# Design review: a nanobody against MreB

The binder covers a surface of Comamonadaceae MreB, an actin-like protein that governs bacterial rod shape, where largely nonpolar strands lie beside two helices. One helix presents a glutamate, a leucine and a histidine, while the other is rich in basic side chains.

Target sequence: MLKLLAFVSPTFYLRLSPERLTIRNVRTGAFISEVPEIAILRGAKKPQILGVGAEASLHRATPSVEVINPFSHPRTMVGDFIAGEQVVKAFIRKLTGSGWLATTPRVVFHPLGDPAGGFTQVEIRAFREMVLGAGASDVLMWQGPELTDEQVSSNKLPATGRLLD

Starting nanobody: EVQLLESGGGEVQPGGSLRLSCAASGFTLSNYGMSWYRQAPGKQREWVSTILVDGRILYAESVKGRFTISRDNAKNTLYLQMSSLRAEDTAVYYCATVLSSNGPVNGPPDGYWGQGTLVTVKP

Computed backbone of the complex, before any changes:
Amino acid sequence: MLKLLAFVSPTFYLRLSPERLTIRNVRTGAFISEVPEIAILRGAKKPQILGVGAEASLHRATPSVEVINPFSHPRTMVGDFIAGEQVVKAFIRKLTGSGWLATTPRVVFHPLGDPAGGFTQVEIRAFREMVLGAGASDVLMWQGPELTDEQVSSNKLPATGRLLD
Amino acid sequence: EVQLLESGGGEVQPGGSLRLSCAASGFTLSNYGMSWYRQAPGKQREWVSTILVDGRILYAESVKGRFTISRDNAKNTLYLQMSSLRAEDTAVYYCATVLSSNGPVNGPPDGYWGQGTLVTVKP
Repeated sequence: MLKLLAFVSPTFYLRLSPERLTIRNVRTGAFISEVPEIAILRGAKKPQILGVGAEASLHRATPSVEVINPFSHPRTMVGDFIAGEQVVKAFIRKLTGSGWLATTPRVVFHPLGDPAGGFTQVEIRAFREMVLGAGASDVLMWQGPELTDEQVSSNKLPATGRLLD
Repeated sequence: EVQLLESGGGEVQPGGSLRLSCAASGFTLSNYGMSWYRQAPGKQREWVSTILVDGRILYAESVKGRFTISRDNAKNTLYLQMSSLRAEDTAVYYCATVLSSNGPVNGPPDGYWGQGTLVTVKP
């Protein structure tokens, strides 16, 4: 039964930079591309998310709300793991909709950037755990040129890049 | 089918009142934080008010004291009572679900929007 569930799961292509998160369903062509910001209500109670992506900026003047970008730290892309996971989770949920057959996507994750010395093992582990925690059933991490829908869906990845894990 | 449907917009004189409704179908509205936004012609969309699942209510400074957000769980409907209306309140008003980190529910996508209802405050 587990292999049958994998046959119905969608495949998403996620491209992440500090400036933009793009999530694309490679079968349907549906996509969202927005700044990876999150609006968090602060206070005595558990923090509440008021908006993610382009919507987060609508809350810059909202009382007790902080708008942050968890991927903007100058030394590491995942600067705030918990907030970053929530951003990715929200993008996945925006794309998957409200269907009764809620399936978890397989994700090809493509962090944009080429840090000197490459991404560290800590960063690579953080990427994997963040994307899995956001609701992916499986994650394949790619560094290289932007992939086509066919390359993502078939896992026939070009030699001009590499898998990070 | 999941739907948010705004209604109650119209023309009103300055100082007048209107009550906007946002009827939810296909999901239980009380399981979500809900917001009102508005967009005036040629302007960026602007946040107006939010009611959270735990009952906390927030207002934009520009509407505080004049607008009241509420909901009726039995009718699965969100409201915005607007009073002391001004010309600058003229806009299309939208209701939307607040994104949630509290786990999956059957319902709209996070940040799901209605179609909007036009409020015109005559000069």

Residues are numbered sequentially along each chain, not by an antibody scheme. At the start, the binder's framework meets target Glu55, Leu58 and His59, its CDR2 loop lies near target Leu41 and Lys45, and its CDR3 loop spans the strands and the basic helix. All structures and outcomes here are computed predictions, untested by experiment. Each trial mutates the template, meaning the best design so far.

## CDR2 and the reach of CDR3

In trial 1, the predicted outcome of arginine 56 to serine with proline 109 to asparagine is a large loss of binding. In the template, Arg56 rests against target Lys45 and Pro109 against target Gly97. The variant has no reliable pose, and the two effects cannot be separated.

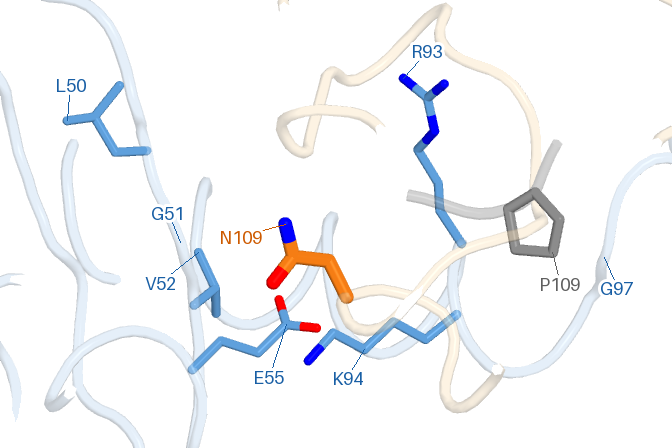
Proline 109 to asparagine is overlaid on the template's pose near target Arg93 and Gly97, with the old side chain gray, the new one orange and target residues blue. In every panel, a dashed line is a polar contact in that particular model; the text follows the consensus of the predictions, so the two can differ.

Modelled binding in trial 2, given leucine 52 to isoleucine and leucine 58 to phenylalanine, drops sharply. These binder leucines touch target Gln48 and Leu41, respectively. Both replacements are nonpolar, so shape may matter, but the variant cannot be placed with confidence.

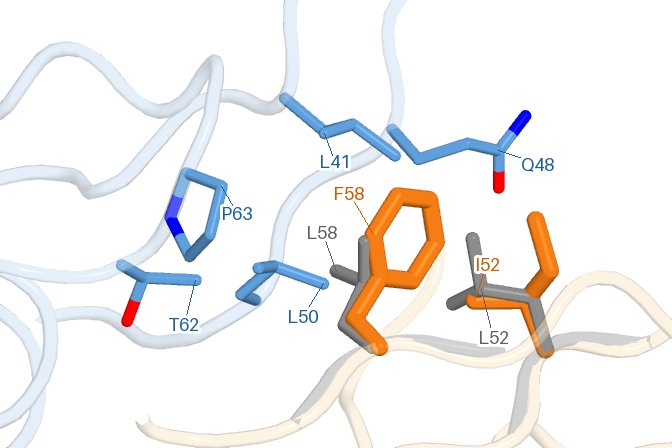
Leucine 52 to isoleucine and leucine 58 to phenylalanine, overlaid on the template's pose near target Leu41 and Gln48.

It seems from the prediction that the aspartate 54 to glutamate variant of trial 3 binds less strongly than the template. Binder Asp54 only grazes target Lys45, and the variant's pose is uncertain, leaving the loss unexplained.

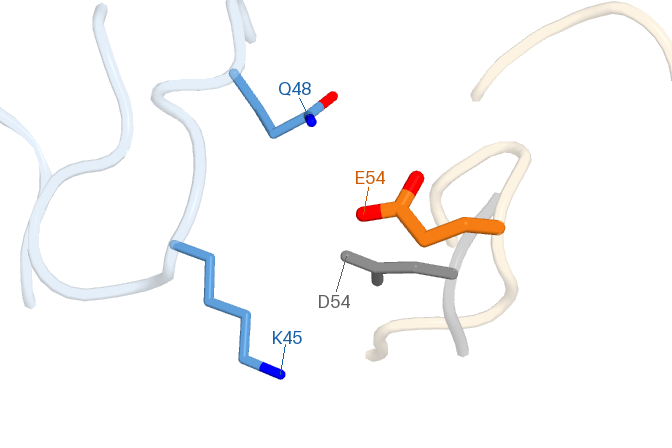
Aspartate 54 to glutamate, near target Lys45 and Gln48.

Once trial 4 changes aspartate 54 to tyrosine and aspartate 110 to glutamate, the binder is expected to grip far more loosely. The template's Asp110 forms a salt bridge with target Arg93. Keeping that charge does not secure a dependable pose, though either mutation could be responsible.

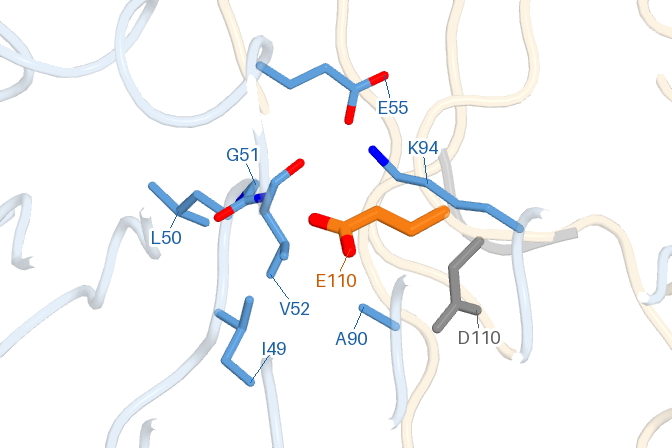
Aspartate 110 to glutamate, overlaid on the template's pose near target Ala90 and Lys94.

## CDR3 along the basic helix

The computed outcome of trial 5, proline 109 to tyrosine with aspartate 110 to asparagine, is no real change in binding, so the template stays. Binder Tyr109 lies against target Arg93, while Asn110 gives up the salt bridge and binder Trp113 stops packing against target Glu55. Either the bridge is dispensable or the tyrosine compensates.

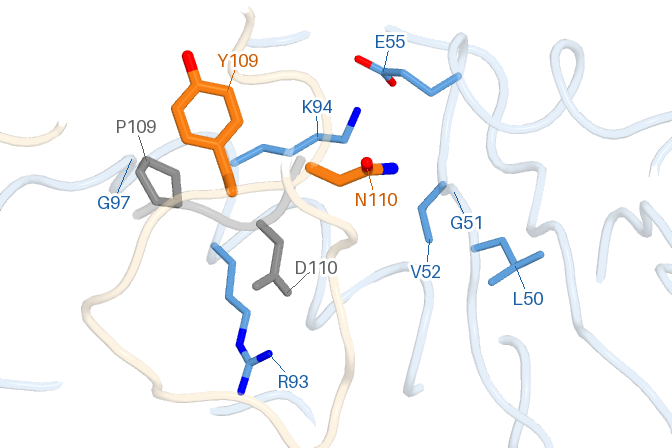
Proline 109 to tyrosine and aspartate 110 to asparagine, near target Glu55, Arg93 and Lys94.

Given serine 101 to leucine and glycine 103 to arginine in trial 6, predicted binding falls steeply. The template's Ser101 touches target Gln86, and its Gly103 skims target Arg93. Another positive charge could be repelled here, but there is no trustworthy pose to check.

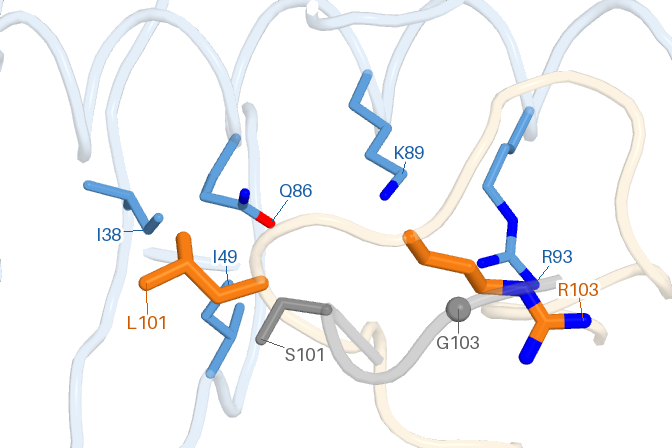
Serine 101 to leucine and glycine 103 to arginine, overlaid on the template's pose near target Gln86, Lys89 and Arg93.

Trial 7's variant, arginine 56 to alanine with asparagine 106 to arginine, appears in the model to bind far less strongly than the template. The original residues contact target Lys45 and Trp100, respectively. With no credible new pose, the cause remains open.

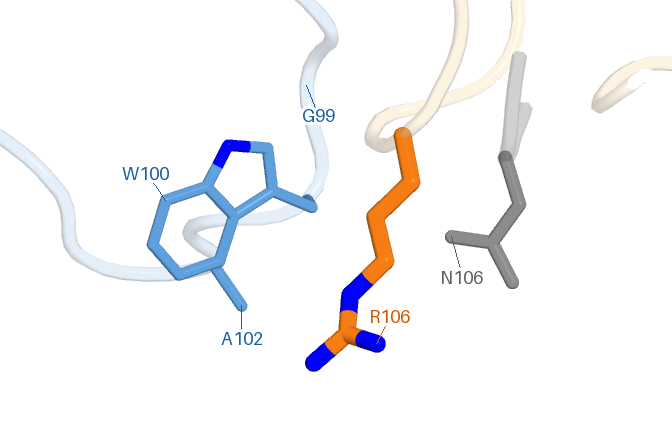
Asparagine 106 to arginine, near target Gly99, Trp100 and Ala102.

Once trial 8 changes serine 101 to valine and aspartate 110 to proline, the binder is predicted to grip more tightly. Binder Pro110 trades the salt bridge for packing against target Ala90, Arg93 and Lys94, while Val101 leaves target Gln86 and finds no stable partner. The long carbon stems of arginine and lysine may suit a nonpolar neighbor, although neither mutation is isolated. Both enter the template.

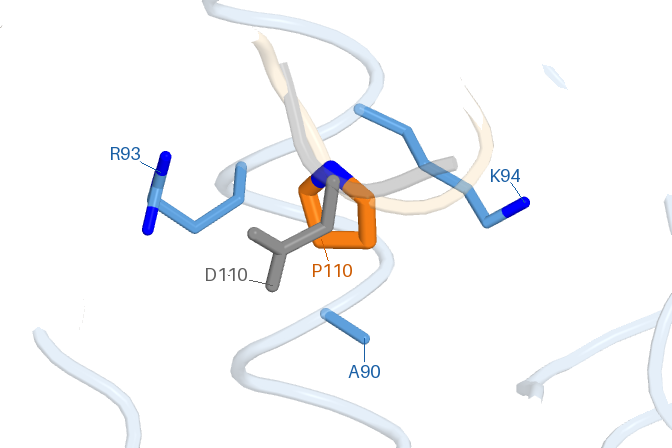
Aspartate 110 to proline, near target Ala90, Arg93 and Lys94.

## The strands and the CDR3 tip

In trial 9, the modelled outcome of arginine 56 to glutamate with glycine 103 to glutamine is a loss of binding. In this template Arg56 leans on target Leu41 and Gly103 brushes target Arg93. Neither replacement holds a contact, and a new backbone hydrogen bond between binder Leu99 and target Ile49 apparently cannot compensate.

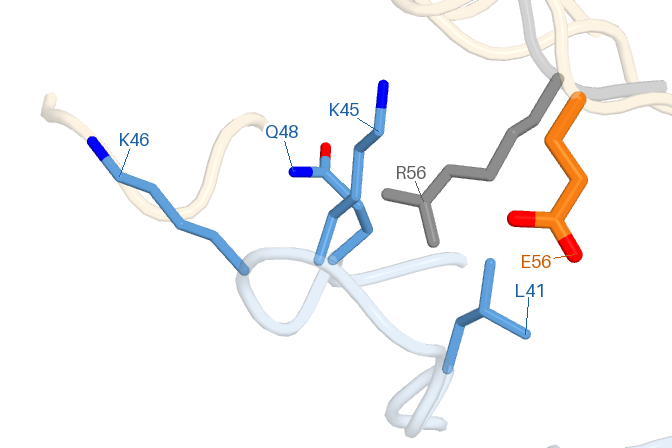
Arginine 56 to glutamate, near target Leu41, Lys45 and Lys46.

Predicted binding in trial 10, given arginine 56 to glutamate and valine 98 to methionine, drops heavily. The template's Val98 sits against target Leu50, and the variant has no reliable pose. The loss exceeds that of trial 9, hinting that methionine fits poorly, though the variants also differ at position 103.

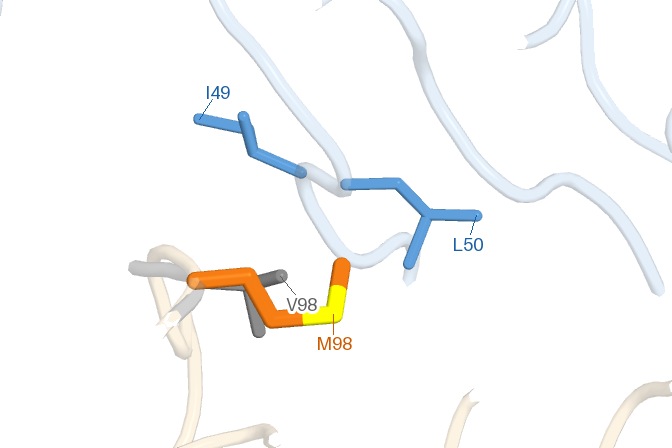
Valine 98 to methionine, overlaid on the template's pose near target Ile49 and Leu50.

With leucine 99 to phenylalanine and valine 105 to serine, trial 11's variant seems, as computed, to bind more strongly. Binder Phe99 keeps leucine's contact with target Ile49 and adds Val52 and Ala90, suggesting that the ring fills nonpolar space between strand and helix. Binder position 105 swaps a faint contact with target Trp100 for faint ones with Arg93 and Ser98. Both mutations carry forward.

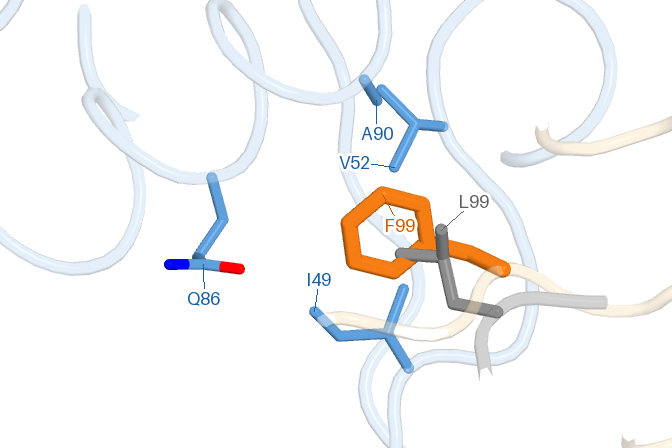
Leucine 99 to phenylalanine, near target Ile49, Val52 and Ala90.

After serine 105 to proline in trial 12, the binder is expected to grip about as tightly as the template. Binder Pro105 reaches target Leu101, but binder Val101 loses target Gln86 and binder Pro110 loses target Ala90. These changes may cancel out, and serine stays.

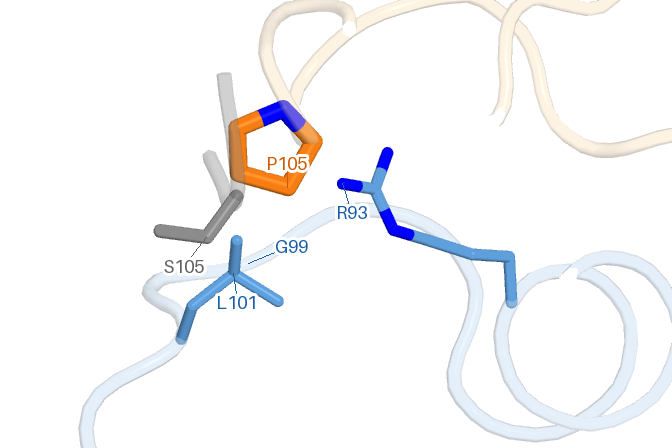
Serine 105 to proline, near target Arg93, Gly99 and Leu101.

## The CDR3 base between the helices

The predicted outcome of trial 13, proline 110 to leucine with glycine 111 to arginine, is a gain in binding. Binder Leu110 retains target Arg93 and Lys94, though not Ala90. Where glycine hardly reaches target Glu55, Arg111 forms a salt bridge with it and a hydrogen bond to the backbone of target Leu50. Binder Phe99 also gains target Leu50 and Gly51. This becomes the template.

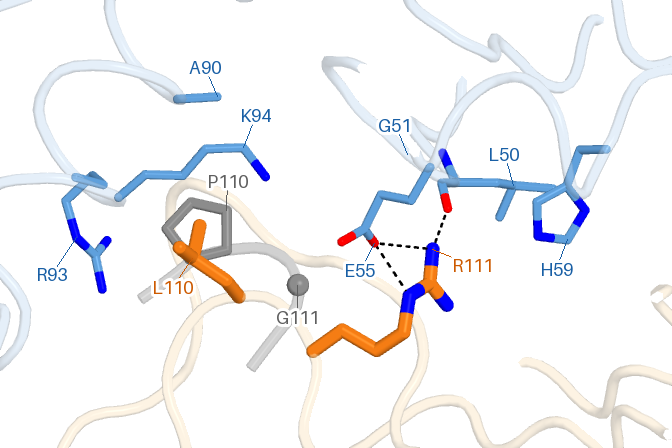
Proline 110 to leucine and glycine 111 to arginine, near target Leu50, Glu55, Arg93 and Lys94.

Given leucine 110 to proline alone in trial 14, computed binding drops sharply. The proline touches target Arg93 but not Lys94, and binder Phe99 loses target Gly51, although binder Trp113 regains target Glu55. With Arg111 next door, leucine's reach or freer backbone may seat the loop better.

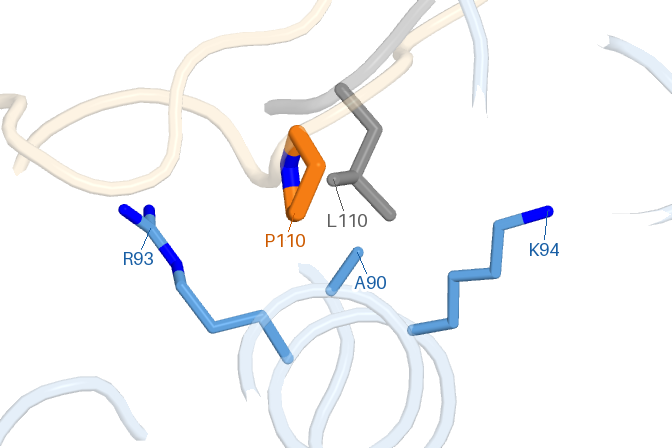
Leucine 110 to proline, near target Ala90, Arg93 and Lys94.

It seems from the model that the arginine 111 to glycine variant of trial 15 binds less strongly than the template. Glycine makes a backbone hydrogen bond to target Glu55, but the salt bridge and the bond to target Leu50 vanish. Binder Phe99 also loses target Leu50 and Gly51, so arginine may help position the ring.

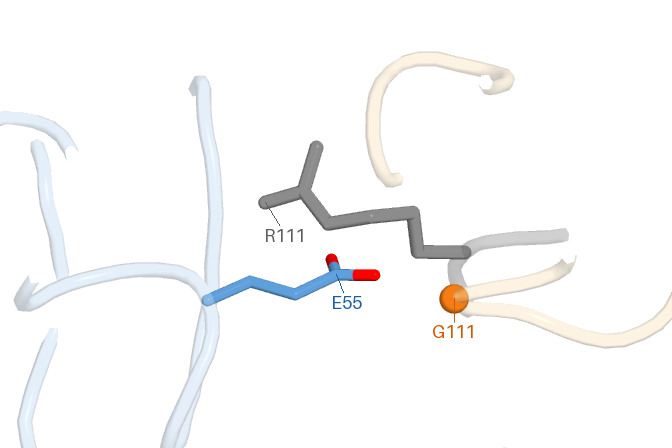
Arginine 111 to glycine beside target Glu55, with the template overlaid on the new pose.

## CDR3 across helix and strand

Once trial 16 changes asparagine 102 to aspartate, the binder is predicted to hold the target more tightly. Asparagine merely skims target Lys89 and Arg93, whereas the similarly sized aspartate forms a salt bridge with Lys89, pointing to charge as the cause. Binder Pro109 also gains target Arg93. The mutation joins the template.

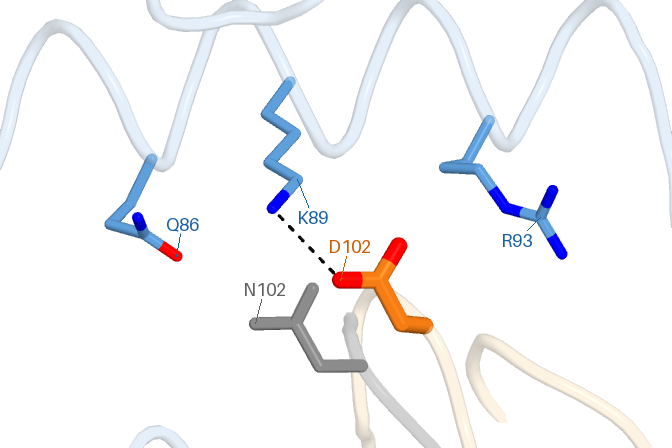
Asparagine 102 to aspartate, near target Gln86, Lys89 and Arg93.

In trial 17, the computed outcome of valine 101 to serine with arginine 111 to glycine is a large loss of binding. Valine's packing against target Lys89 and Ala90 gives way to glancing contacts, arginine's bonds to target Leu50 and Glu55 disappear, and the pose shifts. The larger loss than in trial 15 suggests that valine contributes, though the templates differ.

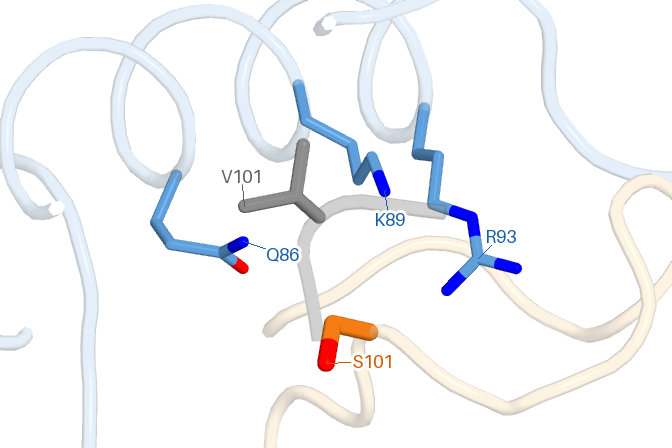
Valine 101 to serine near target Gln86, Lys89 and Arg93, with the template overlaid on the new pose.

Modelled binding in trial 18, given phenylalanine 99 to leucine and leucine 110 to asparagine, falls steeply. Binder Leu99 only grazes part of the patch that the ring covers. Binder Asn110 hydrogen-bonds to the backbone of target Lys94 but leaves Arg93, and binder Asp102 loses its salt bridge. Reduced nonpolar packing is a plausible cause, with neither mutation isolated.

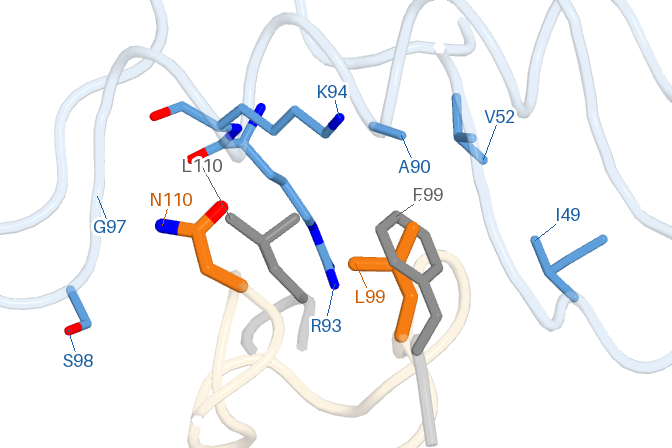
Phenylalanine 99 to leucine and leucine 110 to asparagine, near target Ile49, Val52, Arg93 and Lys94.

## The whole interface

The best design is that of trial 16, predicted to bind far better than the start, with a confidently modelled interface. It carries the new residues Phe99, Val101, Asp102, Ser105, Leu110 and Arg111.

Final sequence: EVQLLESGGGEVQPGGSLRLSCAASGFTLSNYGMSWYRQAPGKQREWVSTILVDGRILYAESVKGRFTISRDNAKNTLYLQMSSLRAEDTAVYYCATVFSVDGPSNGPPLRYWGQGTLVTVKP

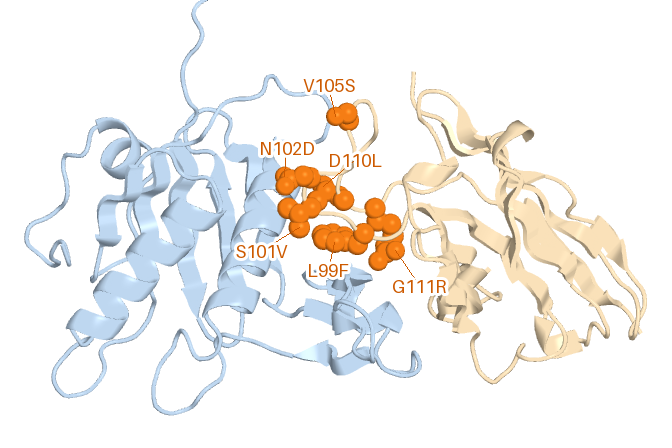
The final complex, with the target pale blue, the binder pale orange and side chains that differ from the start as orange spheres.

The predictions favor a nonpolar CDR3 core flanked by matched charges. That means an aromatic ring at binder position 99 over target Ile49 through Val52, probably a compact nonpolar residue at 101 against target Lys89 and Ala90, and leucine at 110 along target Arg93 and Lys94. Binder Asp102 pairs with target Lys89, and binder Arg111 with target Glu55. Framework Tyr37, Trp47 and Trp113, never varied, cover the area around target Leu58 and His59.

The predictions disfavor glycine at binder position 111 and proline at 110 beside Arg111. They also favor leaving CDR2 alone and avoiding methionine at 98 or arginine at 103 or 106, although that evidence comes mostly from paired mutations with uncertain poses.